The target is a GntR family transcriptional regulator from Streptomycetaceae.

Target sequence: MDIDRAEPHWPQVAAEIRRRIGSGTYRAGERLPGTVALAAEFDVSQSTASRALASLRPEGLVYVVSGRGYFVSEAAG

Starting minibinder: SLAELQLDQLLLLWAYIDKAGVDTDTKGSPASKALDRIVAARDAGDEKGFRDAYANFQRQFPQVFAKPFTDSEVDPELRRKMDEVLRRAGL

A model of the two together, with the target as the first chain:
């Protein structure tokens, strides 16, 4: 997926991850791709990819485990 | 937990960045590089590295933290965590 470079990047990355969770592409309890992998996929900085993932936590869609990454919340599924 | 606290610290940092209007989308910019160090340390589970990189960002970009948030800009849960993070950061 190509993001619109003229618009802020992290909300677009977050929207695609949210869409993948909602469609079942990422299932409850599943480990999400890491920041390096997402940065490469969307051609954005690691901090942009990390921000996109982190923004989903206050929405209740993901949780984080130090050193292991982000996971889809059980309530999301 | 430590992972949840670091996530709250990053969410707070990004909220300050937005309020300050600092561009962090440009890969290789000073702000993007400084953020990448914080993110990399968190991803590695490196608590000391995270604290050091965060403090370094605060020193490098003090203007990011210059303006306080209004109550309408932050929900109550994030507000509580913002207060804790600010205390730990010495702001």
């Amino acid at each position: 997926m190509d993001i619109d470079r003229a618009e802020p990047h992290w909300p677009q990355v977050a929207a695609e991850i949210r869409r993948r969770i909602g469609s079942g592409t990422y299932r409850a309890g599943e480990r999400l791709p890491g920041t390096v992998a997402l940065a490469a996929e969307f051609d954005v900085s690691q901090s942009t990819a990390s921000r996109a993932l982190a923004s989903l936590r206050p929405e209740g869609l993901v949780y984080v485990v130090s050193g292991r990454g982000y996971f889809v919340s059980e309530a999301a599924g | 937990s430590l992972a949840e606290l670091q996530l709250d610290q990053l969410l707070l940092l990004w909220a300050y960045i937005d309020k300050a209007g600092v561009d962090t989308d440009t890969k290789g910019s000073p702000a993007s590089k400084a953020l990448d160090r914080i993110v990399a340390a968190r991803d590695a589970g490196d608590e000391k590295g995270f604290r050091d990189a965060y403090a370094n960002f605060q020193r490098q970009f003090p203007q990011v933290f210059a303006k306080p948030f209004t109550d309408s800009e932050v929900d109550p849960e994030l507000r509580r965590k913002m207060d804790e993070v600010l205390r730990r950061a010495g702001l």

Every effect described here comes from comparing predicted complexes, so structures and outcomes alike are computed rather than measured.

What happens with G45I, at a binder loop glycine that only grazes the target's Ser66 and Gly67? The design performs about as well in silico as the starting sequence, which remains the working design. Isoleucine rests against the target's Gly67, but this small added contact seems to count for little.

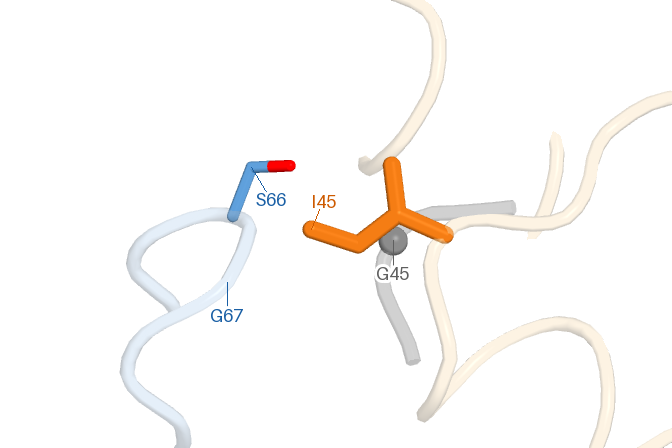
G45I is shown with the old residue in gray, the new side chain in orange and the target's Ser66 and Gly67 in blue. Only one of the repeated predictions is pictured each time, with dashes for its possible hydrogen bonds; only those that persist from model to model count as bonds in the text.

How does L7M fare, given that the binder's first-helix Leu7 lies against the target's Ala54, Arg57, Val64 and Tyr70? It makes no appreciable difference and is not kept. Methionine reaches the same four residues, so one hydrophobic side chain probably just stands in for another.

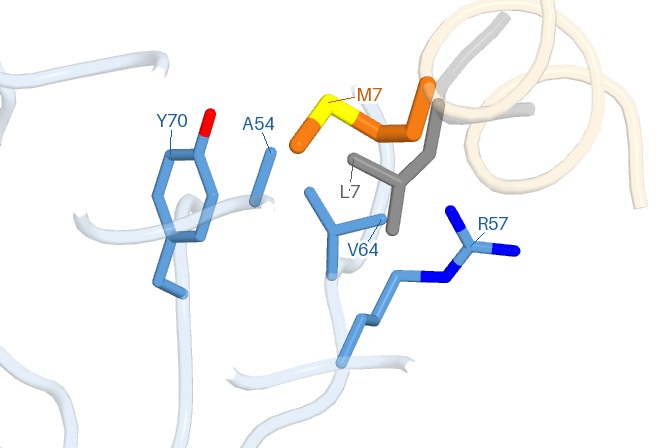
L7M is shown with the target's Ala54, Arg57, Val64 and Tyr70.

What does D43Y do in the binder's second helix, where Asp43 hydrogen-bonds to the target's Thr35? This design underperforms the working design in silico. Tyrosine only brushes Thr35 and the hydrogen bond is gone, suggesting that a bulky ring is a poor substitute for a short polar group here.

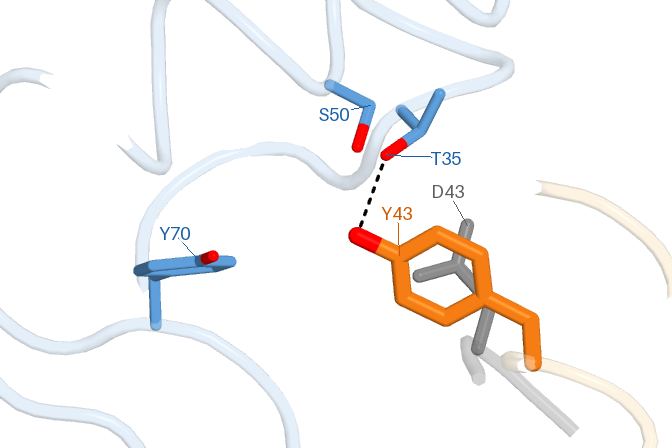
D43Y is shown with the target's Thr35, Ser50 and Tyr70.

And D18E, which lengthens a first-helix aspartate of the binder that forms a salt bridge with the target's Arg51? The outcome is essentially unchanged, and Asp18 stays. Glutamate makes the same salt bridge, so the pairing apparently tolerates an acid of either length.

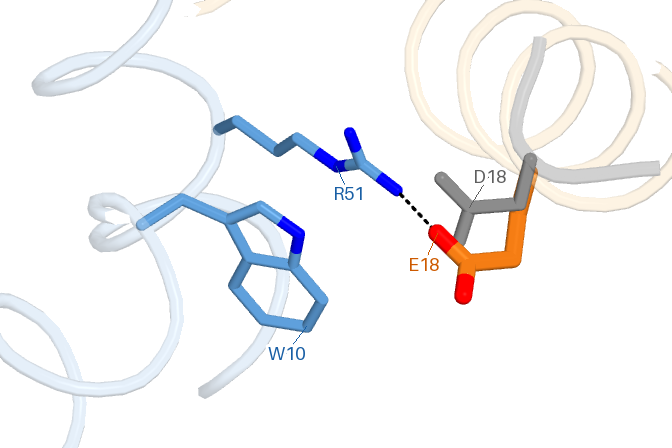
D18E is shown with the target's Trp10 and Arg51.

What follows from D36A, when the binder's second-helix Asp36 hydrogen-bonds to both the backbone and the side chain of the target's Ser47? The mutant underperforms in silico. Alanine can make neither bond and only skims the target's Gln46 and Ser47. The binder's Thr24 and Ser32 pick up hydrogen bonds to Ser47, but these do not seem to replace the aspartate's two-point hold.

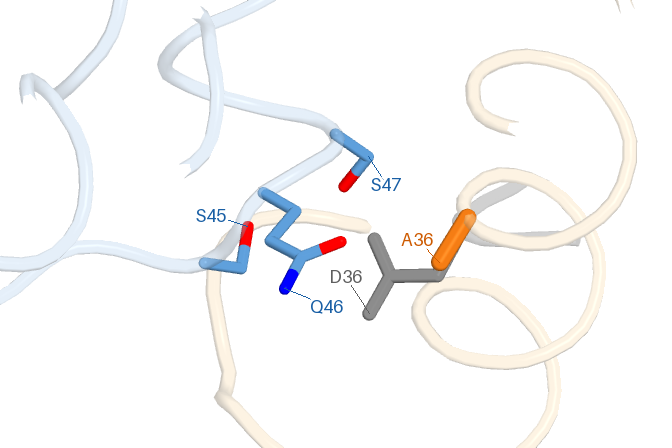
D36A is shown with the target's Ser45, Gln46 and Ser47.

Where does R42M lead, replacing a second-helix arginine of the binder that leans on the target's Tyr70 and hydrogen-bonds to it? In silico it outperforms the starting sequence and becomes the working design. Methionine touches the target's Ser50 and Tyr70 only lightly. The binder's Asp36 and Val39 gain contact with the target's Gln46, while its Leu11 loses the target's Ala54 and Pro58, and its Asp25 loses a hydrogen bond to the target's Thr48. These contacts do not explain the gain, though shedding a positive charge against an arginine-bearing face may help.

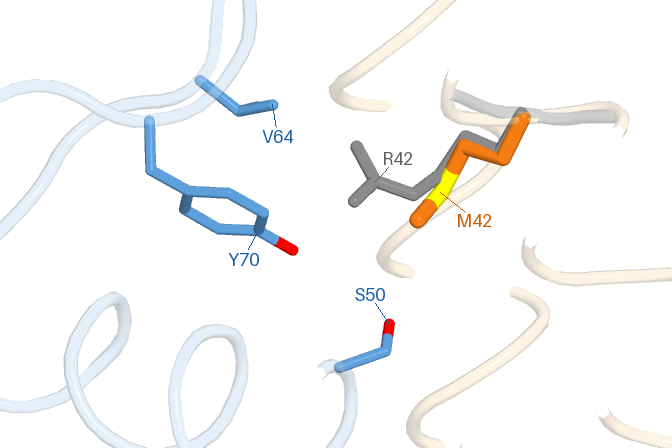
R42M is shown with the target's Ser50, Val64 and Tyr70.

What comes of D25Y, at a binder loop aspartate that sits against the target's His9 and hydrogen-bonds to its backbone? Compared with the working design, now carrying Met42, it underperforms in silico. Tyrosine makes only glancing contact with the target's His9, Ser45 and Thr48. The likely cost is the backbone hydrogen bond, which a compact carboxylate is well suited to accept.

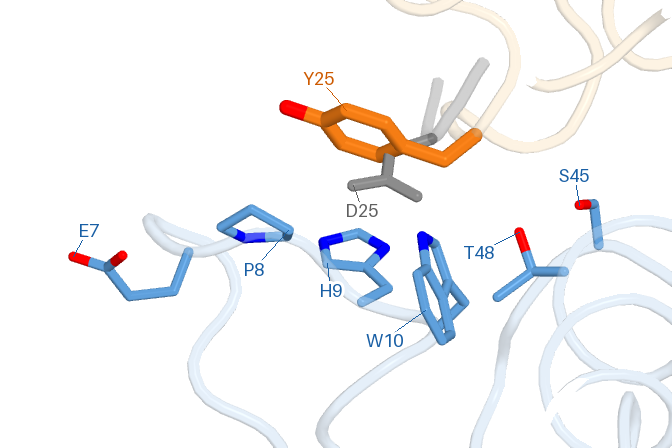
D25Y is shown with the target's Glu7, Pro8, His9, Trp10, Ser45 and Thr48.

How about W14T, where the binder's first-helix Trp14 spreads across the target's Ser50, Arg51 and Ala54? This design underperforms in silico by a wide margin. Threonine reaches only Arg51, and although the binder's Leu11 and Asp25 recover their earlier contacts, that does not compensate. A small side chain probably cannot cover this stretch of target helix as the broad indole ring does.

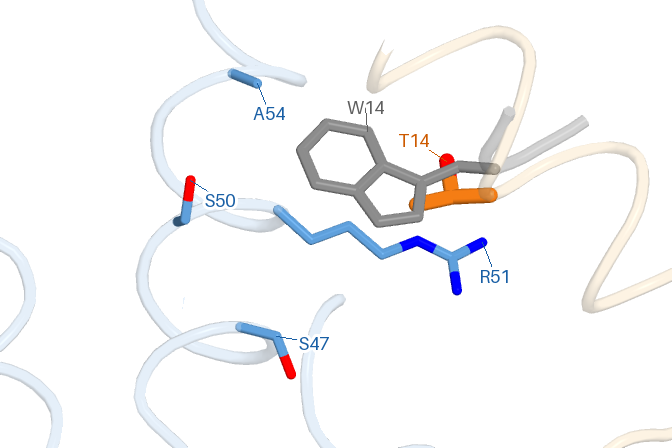
W14T is shown with the target's Ser47, Ser50, Arg51 and Ala54.

What is the effect of L7D, which puts an acid where the binder's Leu7 now contacts the target's Arg57, Val64 and Tyr70? It comes out level with the working design and is set aside. Aspartate forms a salt bridge with Arg57 and a hydrogen bond to Tyr70, but the binder's Trp14 loses contact with the target's Ser50 and Ala54. The gains and losses may simply cancel.

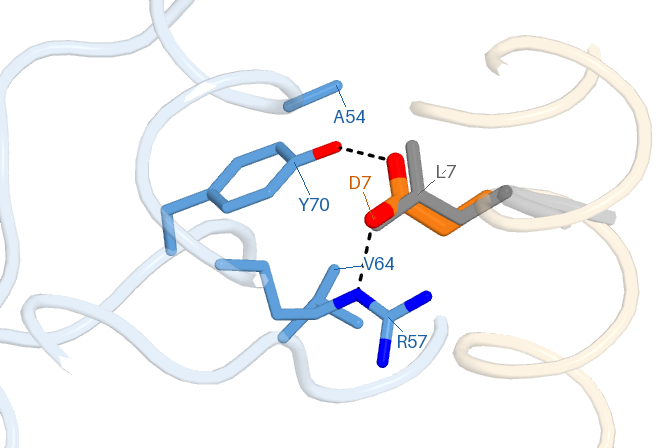
L7D is shown with the target's Ala54, Arg57, Val64 and Tyr70.

What does S72A bring, at a binder loop serine with no lasting contact with the target? Performance in silico holds steady, and the mutation is not adopted. Alanine makes no lasting contact either, so the interface presumably does not register the missing hydroxyl.

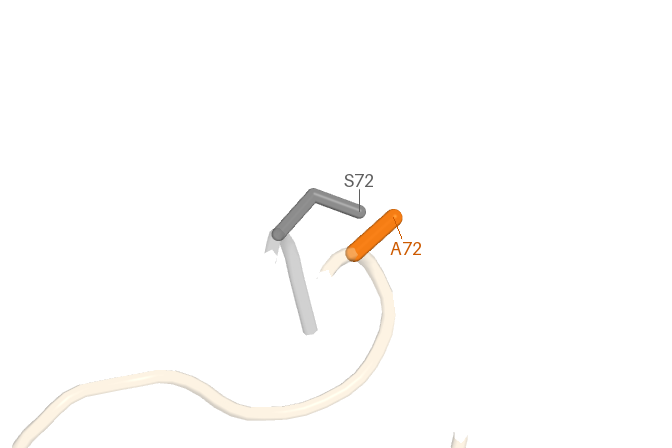
S72A is shown with no target residue close enough to be drawn.

How does the design respond to L2T, at the start of the binder's first helix, where Leu2 just brushes the target's Ser66? It neither outperforms nor underperforms in silico, so Leu2 remains. Threonine touches Ser66 just as faintly, suggesting that this position is too peripheral for the swap to matter.

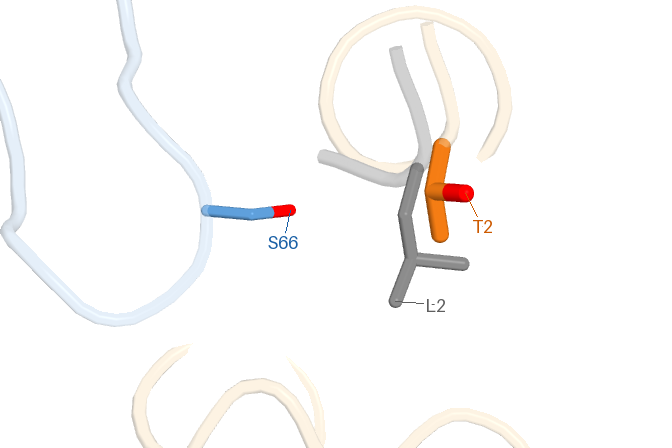
L2T is shown with the target's Ser66.

What about L35M, at a second-helix leucine of the binder that rests against the target's Ser47? The result is a tie, and the working design keeps its leucine. Methionine meets Ser47 more lightly, which hints that little depends on this particular contact.

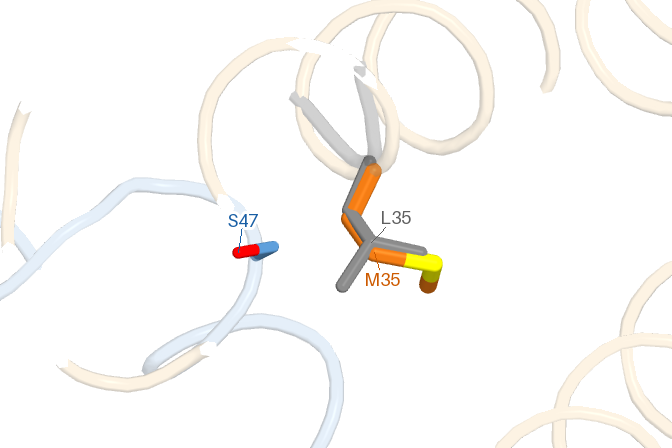
L35M is shown with the target's Ser47.

What happens with L7S, which places a small hydroxyl side chain where the binder's Leu7 meets the target's Arg57, Val64 and Tyr70? The design outperforms the working design in silico and takes its place, carrying both Ser7 and Met42. Serine hydrogen-bonds to Arg57 and Tyr70, while the binder's Ala3 gains the target's Val65 and its Leu11 regains the target's Ala54 and Pro58. Aspartate also brought polar bonds and those neighboring contacts, but it disturbed the binder's Trp14. Serine may do better because it is small enough to satisfy both polar partners and leave the tryptophan in place.

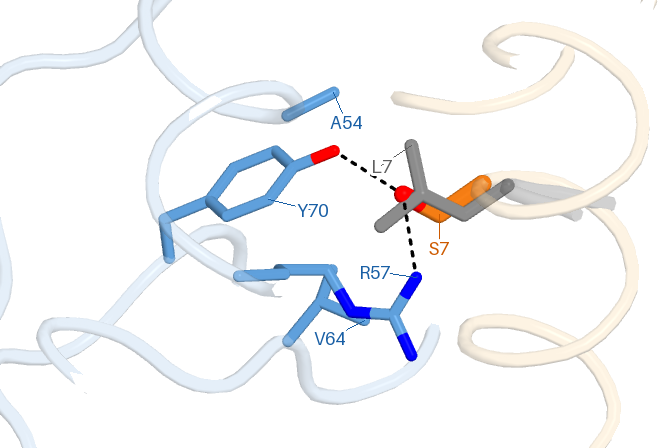
L7S is shown with the target's Ala54, Arg57, Val64 and Tyr70.

Where does M42V leave the design, given that the binder's Met42 now lightly touches the target's Val64 and Tyr70? It underperforms in silico, and methionine is retained. Valine makes no sustained contact with the target. Since methionine beats both arginine and valine, the position may call for reach without charge, and valine's branched side chain is also less suited to a helix.

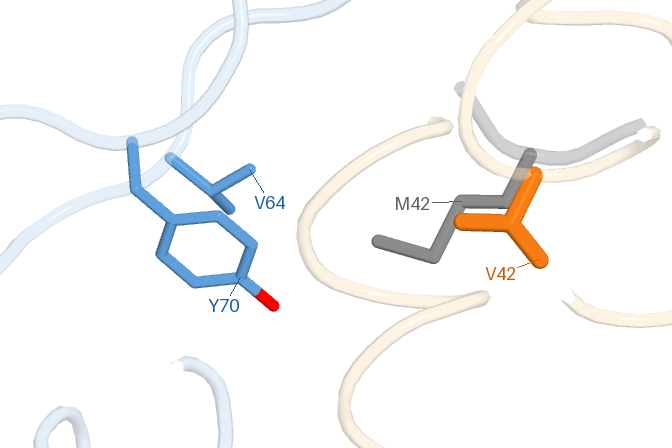
M42V is shown with the target's Val64 and Tyr70.

What does T24G do, at a binder loop threonine that skims the target's Ser45 and Thr48? The design is on a par with the working design and is not carried forward. Glycine grazes the target's Ser47 and Thr48, and the neighboring binder Asp25 adds hydrogen bonds to the target's Thr48 and the backbone of its Trp10. The contacts do not explain the tie, though a more flexible loop might offset the new bonds.

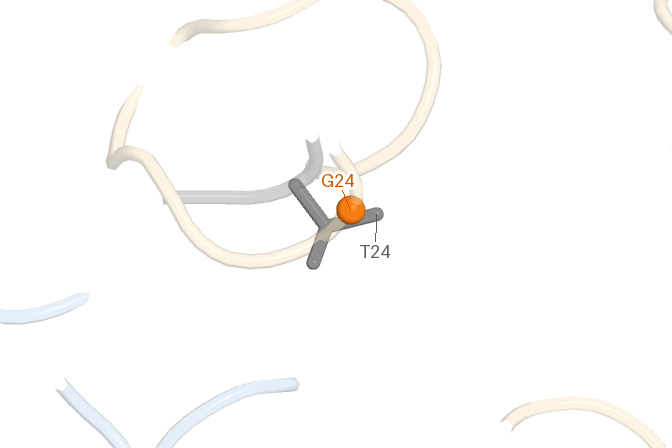
T24G is shown with no target residue close enough to be drawn.

How does W14Q fare, putting a flexible amide where the binder's Trp14 covers the target's Ser50, Arg51 and Ala54? The working design outperforms it in silico, so tryptophan stays. Like threonine, glutamine keeps only the Arg51 contact. Both results suggest that this site needs a broad surface that also spans Ser50 and Ala54.

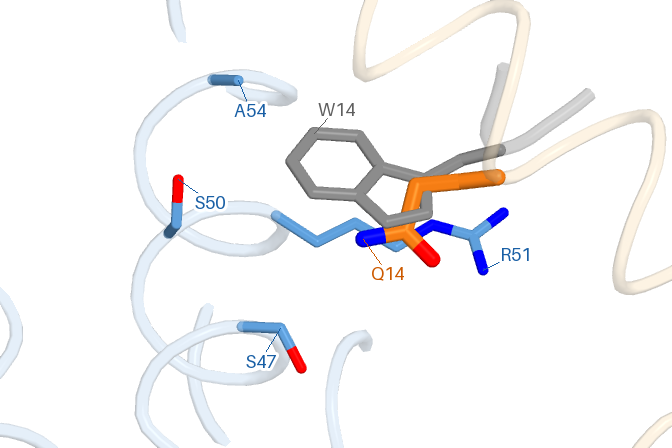
W14Q is shown with the target's Ser47, Ser50, Arg51 and Ala54.

The best design overall combines R42M+L7S. It far outperforms the starting sequence in silico, and its interface is predicted with confidence.

Final sequence: SLAELQSDQLLLLWAYIDKAGVDTDTKGSPASKALDRIVAAMDAGDEKGFRDAYANFQRQFPQVFAKPFTDSEVDPELRRKMDEVLRRAGL

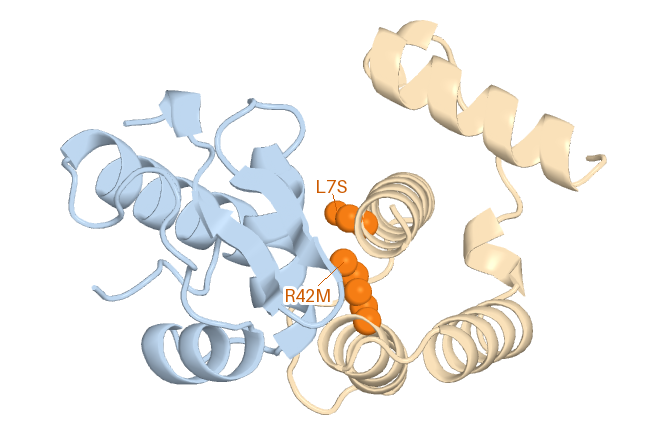
The whole final complex is shown with the target in pale blue, the binder in pale orange and the side chains that differ from the start as orange spheres.

So what does this target want from a binder? On the binder's first helix, the predictions favor a large aromatic side chain at position 14, lying across the target's Ser50, Arg51 and Ala54, and a small hydroxyl at position 7 to bond with the target's Arg57 and Tyr70. Either acid serves at position 18, opposite the target's Arg51. The binder's Asp8 also pairs with Arg57 in the final model, though that position is untested.

On the binder's loop and second helix, the predictions favor short hydrogen-bonding side chains: Asp25 for the backbone of the target's His9, Asp36 for its Ser47, and Asp43 for its Thr35 and Gln46. Binder position 42, beside the target's Tyr70, does best with a long, uncharged methionine. The changes to avoid are shrinking Trp14, trading those three aspartates for side chains that lose their hydrogen bonds, and placing arginine or valine at position 42. The substitutions tried at binder positions 2, 24, 35, 45 and 72 make little predicted difference.